The target was a secreted protein from Streptosporangiales.

Target sequence: MKTRTLATGVAALACSLALTGGLAAHAEAGAIPKYKAPQIFGTTFQADPGHDFTKGLHSRRNGILRGWITAVRGDGSAEYEPIKWKRDKHTEGYFVGPPEGDVTAYASPIAKKVVFLSASGCSGSGVGMTVDRRTGLGNKSCSRSTLIKRAKVGQRASLITVHKGEIVKVQEIFTP

Starting binder sequence: MTEREQLIEQMRQLKKEAREYIENVFERGRELDEEGSSEESDAISARMAEDSRAYRRSFINAFLDLKERAEALQ

Predicted starting complex, target first:
Amino acid sequence: MKTRTLATGVAALACSLALTGGLAAHAEAGAIPKYKAPQIFGTTFQADPGHDFTKGLHSRRNGILRGWITAVRGDGSAEYEPIKWKRDKHTEGYFVGPPEGDVTAYASPIAKKVVFLSASGCSGSGVGMTVDRRTGLGNKSCSRSTLIKRAKVGQRASLITVHKGEIVKVQEIFTP
Amino acid sequence: MTEREQLIEQMRQLKKEAREYIENVFERGRELDEEGSSEESDAISARMAEDSRAYRRSFINAFLDLKERAEALQ
């Protein structure tokens, strides 16, 4: 007996007796490859030379983008853009998006089972710094609805993982 | 207040101070830009930038140390 993919699950309608063999069910929709992470405080925008920015906002290629969500649409898709660390004359630096006139931006649905790792807890209460001491990356798992709520309030520096056209992980980068 | 509650309040105060520090650094930076470049103003700017880098690391460590102590007192 063989377990079939989602597309062949329709073929199981024809079977009153389906005999399948094999390993545990495929994790096709939930599996996230371990993509190479960018430098957290990288000083350059991550290049995407194969992306056609003239075709309206659509999903970035698979991988991890250092970026921030700039809008959440009514259908639950997020618009997002790359960021870089800008060293500053007077401060340690700060993240900046593309300069005015640069059309670099993307849009992807936020996956139903998105992993959101917050740097500031899951609530709005004041004791919520939740970061890895060495990296400053968020380490508190919070809900999809919390991610959406925060994205509507302001831009938050993040590592954004895109996989098969969806945002599947958002991990906040702590800045003071 | 219990010791745990005191630690939580210290954490809140530390976050408030960090926000105020960042705001002050940006304000002072604007003032220095308006004064124009000089040997003296450039030296002040360099010290501010170095202090700001050190502050971030110090803040993360201080906050997490308070959080760990508060969690130990549940």

All the structures and outcomes here were predicted by computation, and none was tested in an experiment.

Applied to the starting binder, N61M and L64F together were predicted to be detrimental to binding. Both positions lay on the binder's second helix, where Asn61 had hydrogen-bonded to the target's Arg133 and Leu64 had rested against the target's Met129 and Arg133. Methionine lacks that polar amide, and phenylalanine is bulkier than leucine. Either might have mattered, but the variant could not be placed reliably, and the parent sequence stayed.

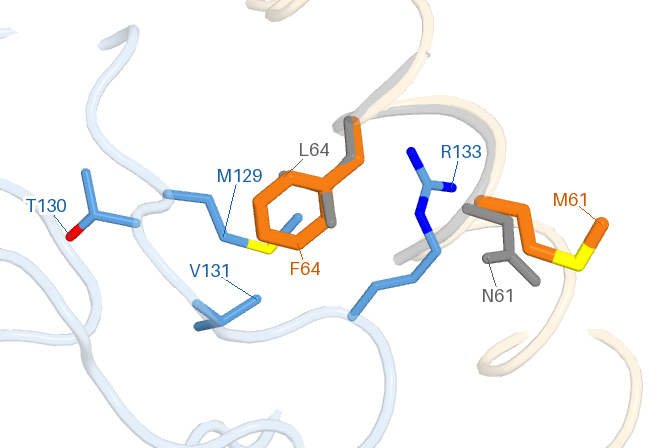
N61M and L64F near the target's Met129 and Arg133, laid onto the earlier pose, with old side chains gray, new ones orange and target residues blue. Only one of the repeated predictions is pictured each time, with dashes for its possible hydrogen bonds; the text follows the consensus of the predictions, so the two can differ.

The D42E variant kept about the same predicted affinity. Asp42, early in the binder's second helix, had formed a salt bridge with the target's Lys89. Glutamate carried the same charge on a longer arm but found no lasting partner, while the backbone of the binder's Asn61 gained a hydrogen bond to the target's Arg133. So the bridge may have been dispensable, or its loss offset. We stay with Asp42.

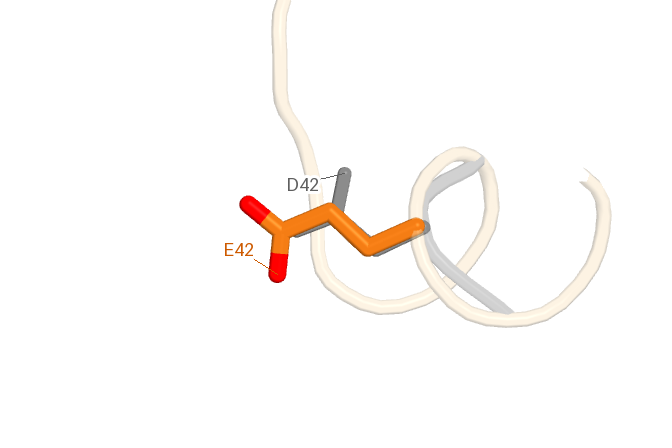
D42E, with no target residue close enough to be drawn.

M11Y, compared with the parent sequence, was predicted to reduce affinity sharply. Met11, on the binder's first helix, had only grazed the target's Val127, and with tyrosine there no dependable complex emerged. Perhaps a rigid ring did not fit where a flexible chain had, but such a faint contact hardly explained so large a loss. The change was dropped.

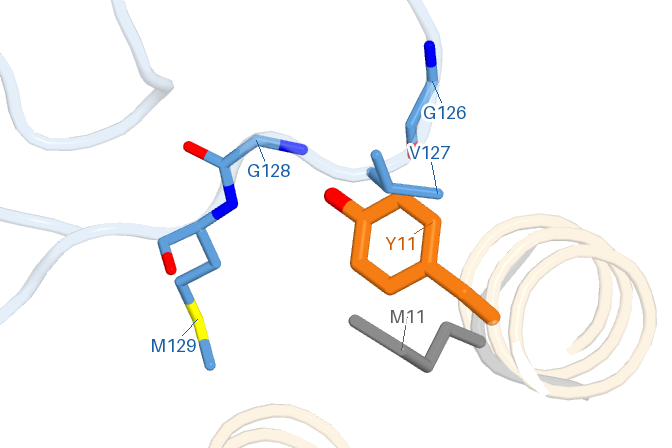
M11Y beside the target's Gly126 to Met129, laid onto the earlier pose.

The variant combining G29A, D33S, S52A and F63Y was thought to leave the binder less able to bind. On the binder's first helix, the Gly29 backbone and Asp33 had hydrogen-bonded to the target's His90. On the second, Ser52 had bonded to the backbone of the target's Glu92, and Phe63 had leaned on the target's Val127 and Met129. Disturbing the polar contacts was a plausible cause, but the binding position was now uncertain and no single change could be blamed. None was kept.

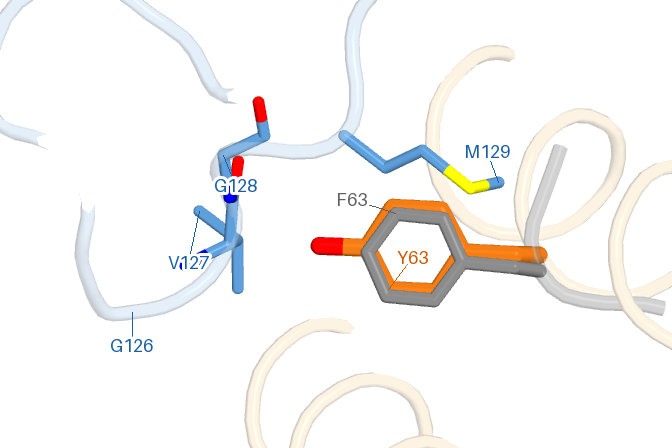
F63Y near the target's Gly126, Val127, Gly128 and Met129.

On its own, S52N was predicted to be neutral for binding. Like serine, the binder's new asparagine touched the target's Thr91 and hydrogen-bonded to the backbone of its Glu92. It also nestled against Glu92, while the binder's Ala49 lost touch with the target's His90. A somewhat larger polar side chain could apparently do the same job, and the parent sequence was unchanged.

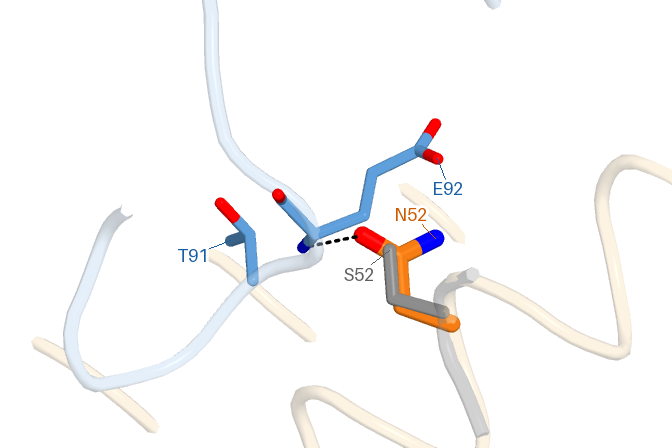
S52N next to the target's Thr91 and Glu92.

The I22L variant also held its affinity in the model. Leucine, on the binder's first helix, met the target's terminal Pro176 as isoleucine had, which suggested that either hydrophobic shape would serve. Elsewhere, the binder's Asn61 engaged the target's Arg133 more fully, and its Ala49 came away from the target's His90. Ile22 remained.

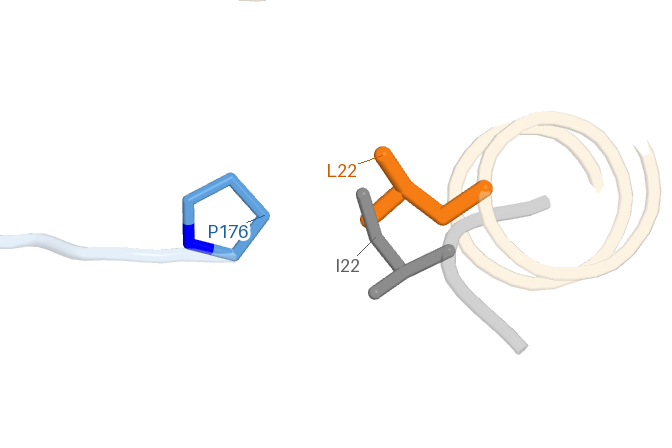
I22L beside the target's Pro176.

S52Q with R56H, set against the parent sequence, was predicted to enhance affinity. The binder's Gln52 kept the backbone hydrogen bond to the target's Glu92 and lay against both Thr91 and Glu92. One helical turn along, Arg56 had reached the target's Phe41, Glu92 and Pro176 and bonded to the backbone of Phe174. His56 gave up Phe41 and that bond, but hydrogen-bonded to Glu92 and fitted against it, Thr175 and Pro176.

Notice that Gln52 made the same contacts as the neutral asparagine. That hinted at a role for the compact histidine, though it was never tested alone. Both changes entered the parent sequence.

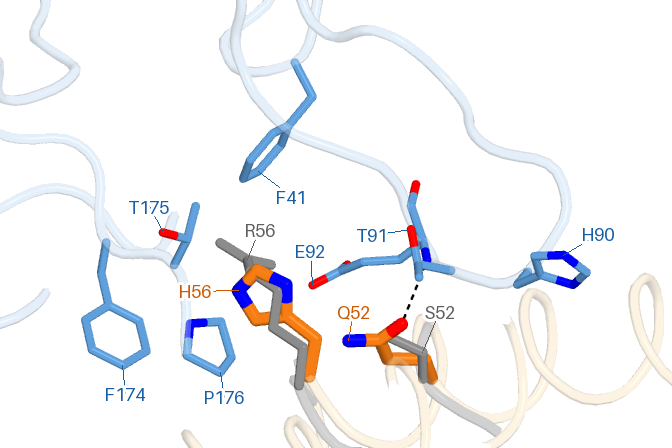
S52Q and R56H among the target's Phe41, Thr91, Glu92 and Phe174 to Pro176.

The variant carrying L32A, Q52A, H56R and F63Y was expected to be far less able to bind. The binder's Leu32 had covered the target's His90, Gln52 and His56 had both bonded to the target's Glu92, and Phe63 had met the target's Met129. The alanines removed hydrophobic surface and a polar side chain, and arginine undid the recent change at 56. With no trustworthy structure, their effects could not be separated, and all were discarded.

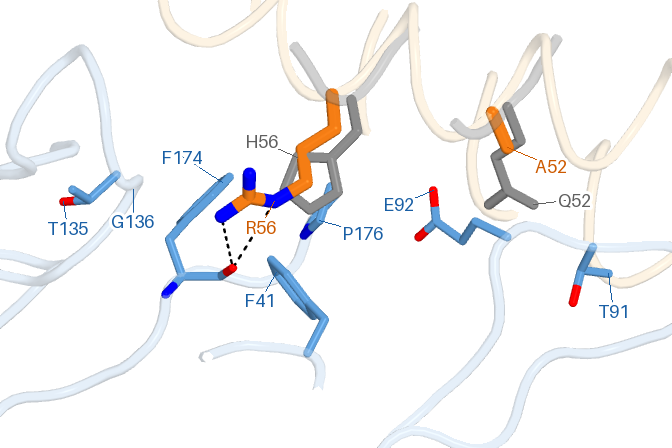
H56R and Q52A near the target's Phe41, Thr91, Glu92, Phe174 and Pro176.

Applied together, A18R, A49V, R53K and F63Y were predicted to be beneficial for binding. On the binder's first helix, Arg18 brushed the target's Phe174 to Pro176, where alanine had made no regular contact. On the second, Val49 reached the target's His90 as well as Thr91. Lys53 stayed against the target's Glu92 without arginine's close approach to the like-charged target Arg87, and Tyr63 added the target's Gly128 to its Met129 contact. Meanwhile, the binder's Gln52 moved its hydrogen bond to the His90 backbone, and His56 lost its bond to Glu92.

Fuller packing and less repulsion were both plausible reasons, with no change isolated. F63Y had appeared in two losing variants, so here we learn that it was at least tolerable in other company. This variant became the parent sequence.

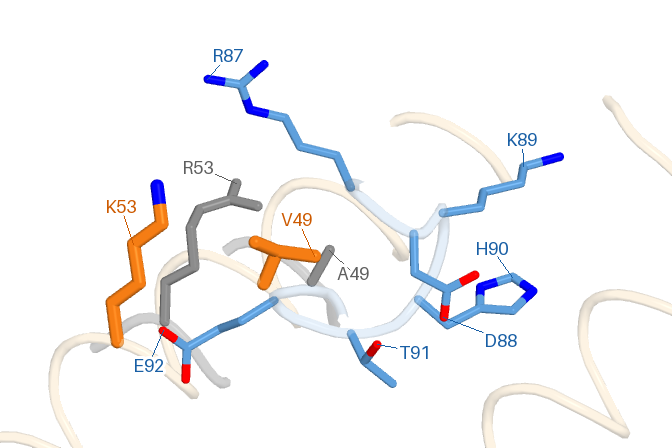
A49V and R53K along the target's Arg87 to Glu92.

The G29Y variant lost a great deal of predicted affinity. The binder's Gly29 had offered its backbone to the target's His90 for a hydrogen bond. Tyrosine pressed against His90 instead, and both that bond and the one from the binder's Asp33 disappeared. The likely lesson is that glycine left room for the histidine to approach the helix, and a ring took that room away. Gly29 stayed.

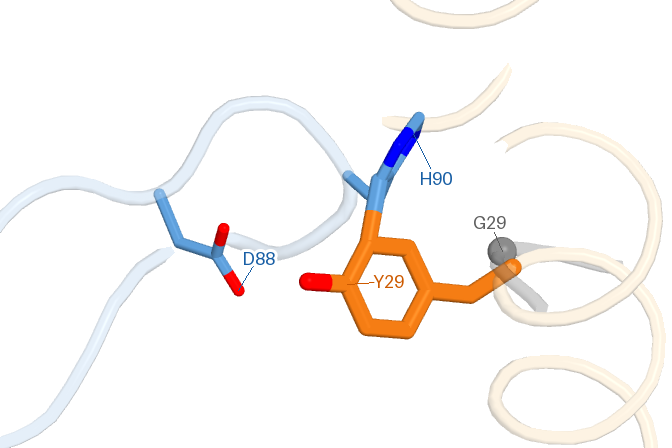
G29Y beside the target's Asp88 and His90.

V25I, F59S, I60V and Y63I, compared with the parent sequence, were together predicted to reduce affinity. The binder's Ile25 skimmed the target's His90 and Thr91 as valine had, and Val60 still met the target's Met129 and Phe174. But Ser59 lost phenylalanine's contact with Met129, and Ile63 kept Met129 while losing Gly128. The binder also shifted on the target. Thinning the hydrophobic cover around Met129 probably contributed, although the changes were not tested separately. None was carried forward.

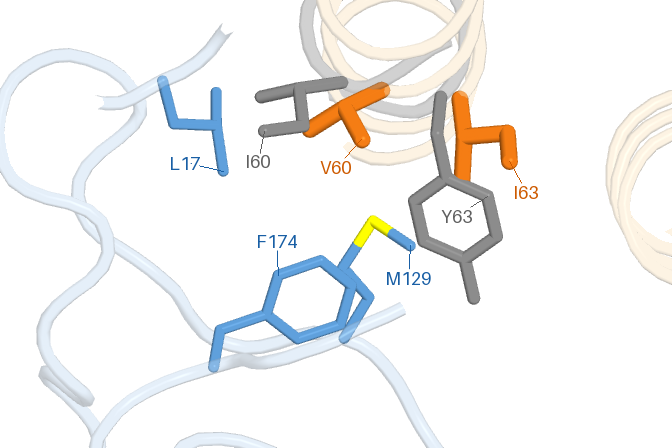
I60V and Y63I with the target's Leu17, Met129 and Phe174.

The E68D variant was thought to leave the binder just as able to bind. Near the end of the binder's second helix, aspartate preserved glutamate's salt bridge to the target's Arg133, presumably because a long, flexible arginine could meet either acid. The binder's His56 traded a contact with the target's Phe174 for a hydrogen bond to Glu92. Glu68 was retained.

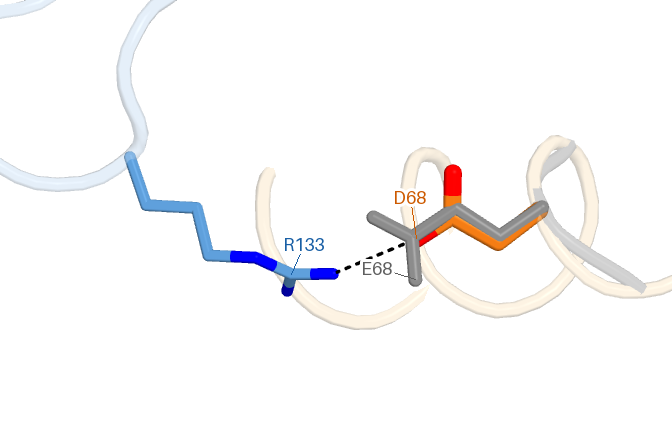
E68D next to the target's Arg133.

In the same parent sequence, R18Y was predicted to be detrimental to binding. The binder's Arg18 had lightly touched the target's last three residues, whereas tyrosine settled on Pro176. Elsewhere the binder gained contacts, with Ile22 meeting the target's Pro176, Gln52 its Thr91 and His56 bonding to its Glu92, so the contacts did not explain the loss. Arginine's charge may have suited the end of the target chain, but that is a guess. Arg18 stayed.

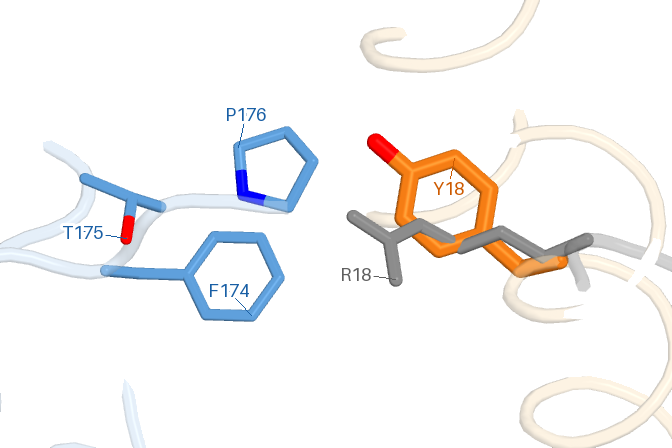
R18Y near the target's Phe174, Thr175 and Pro176.

The variant with M48D and F59W lost much of its modelled affinity. On the binder's second helix, Met48 had been at the fringe of the target's His90, and Phe59 had rested on the target's Met129. Aspartate put a charge in place of a hydrophobic chain and tends to weaken helices, while tryptophan may have been too large. No credible arrangement was found to tell these apart, and both were dropped.

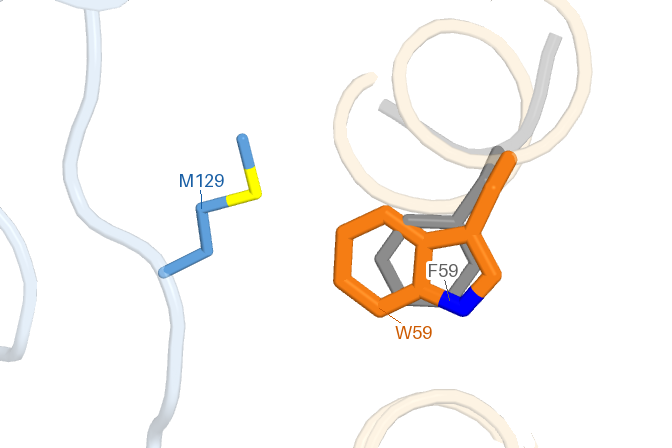
F59W beside the target's Met129.

K15E, compared with the parent sequence, was predicted to enhance affinity. Lys15, on the binder's first helix, had hydrogen-bonded to the backbone of the target's Gly126, while glutamate merely brushed Gly128. The gains came elsewhere: the binder's Tyr63 bonded to the backbone of the target's Met129, Asn61 lay against the target's Arg133, and His56 exchanged its Phe174 contact for a bond to the target's Glu92.

That His56 bond had also appeared in neutral and losing variants, so it was unlikely to be the whole explanation. Releasing the lysine may have let the binder seat better near Met129, and an acid may have suited a target rich in basic residues. K15E joined the parent sequence.

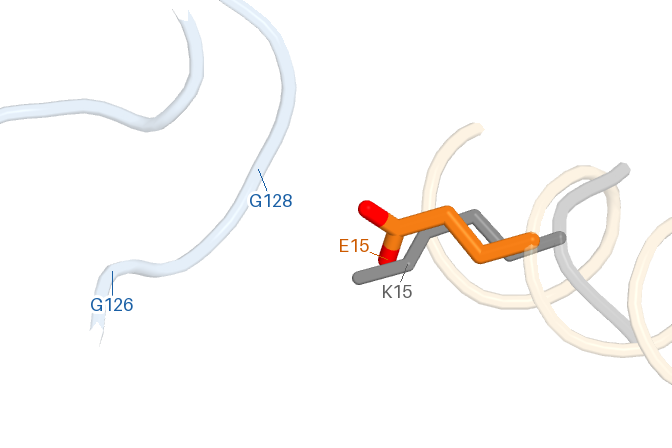
K15E near the target's Gly126 and Gly128.

The S58A variant was expected to bind about as well as the parent sequence. Neither serine nor alanine at this position on the binder's second helix made persistent contact with the target. Alanine generally favors helices, but no benefit showed, and Ser58 remained.

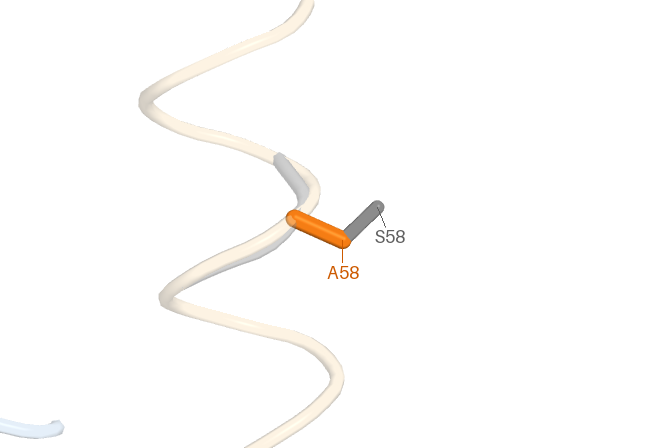
S58A, with no target residue near enough to be drawn.

The best design overall therefore carried K15E, A18R, A49V, S52Q, R53K, R56H and F63Y. It was predicted to bind far better than the starting binder, with a confidently modelled interface.

Final binder sequence: MTEREQLIEQMRQLEKERREYIENVFERGRELDEEGSSEESDAISARMVEDQKAYHRSFINAYLDLKERAEALQ

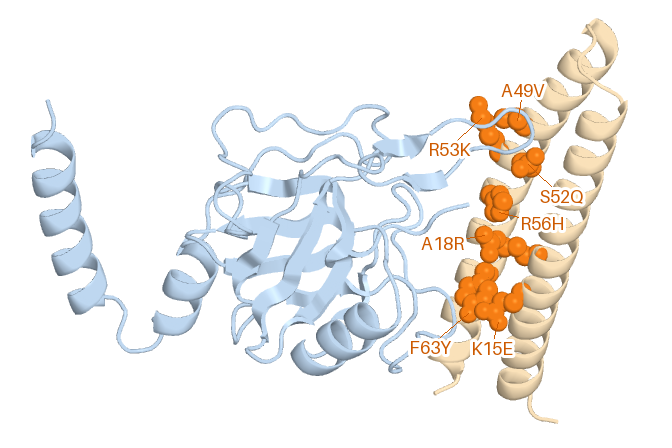
The whole final complex, with the target pale blue, the binder pale orange and the side chains that differ from the start as orange spheres.

So what did this target want? The predictions favored a binder that held its loops at Lys89 to Glu92 and Gly128 to Arg133, along with its tail at Phe174 to Pro176. Around the target's His90, they favored room at binder position 29, hydrogen bonds from Asp33 and Ser45, and hydrophobic cover from Leu32 and Val49, with Phe26 on the target's Thr91. Beside the target's Glu92, the favored binder residues were polar Gln52, Lys53 and compact His56, though these arrived in groups.

At the target's Met129 and Phe174, the predictions favored a hydrophobic patch built from the binder's Phe59, Ile60, Tyr63 and Leu64, with Tyr63 also bonding to the target backbone. The target's Arg133 was met by the binder's Asn61 and acids at 65 and 68, where position 68 accepted either length. Glutamate was preferred to lysine at binder position 15, and conservative changes at 22, 42 and 58 mattered little.

The clearest things to avoid, by these predictions, were tyrosines at binder positions 11 and 29, and tyrosine in place of Arg18. Less certainly, since they came only in combination, the predictions disfavored alanine at 52 and either shrinking or overfilling the patch that covered the target's Met129.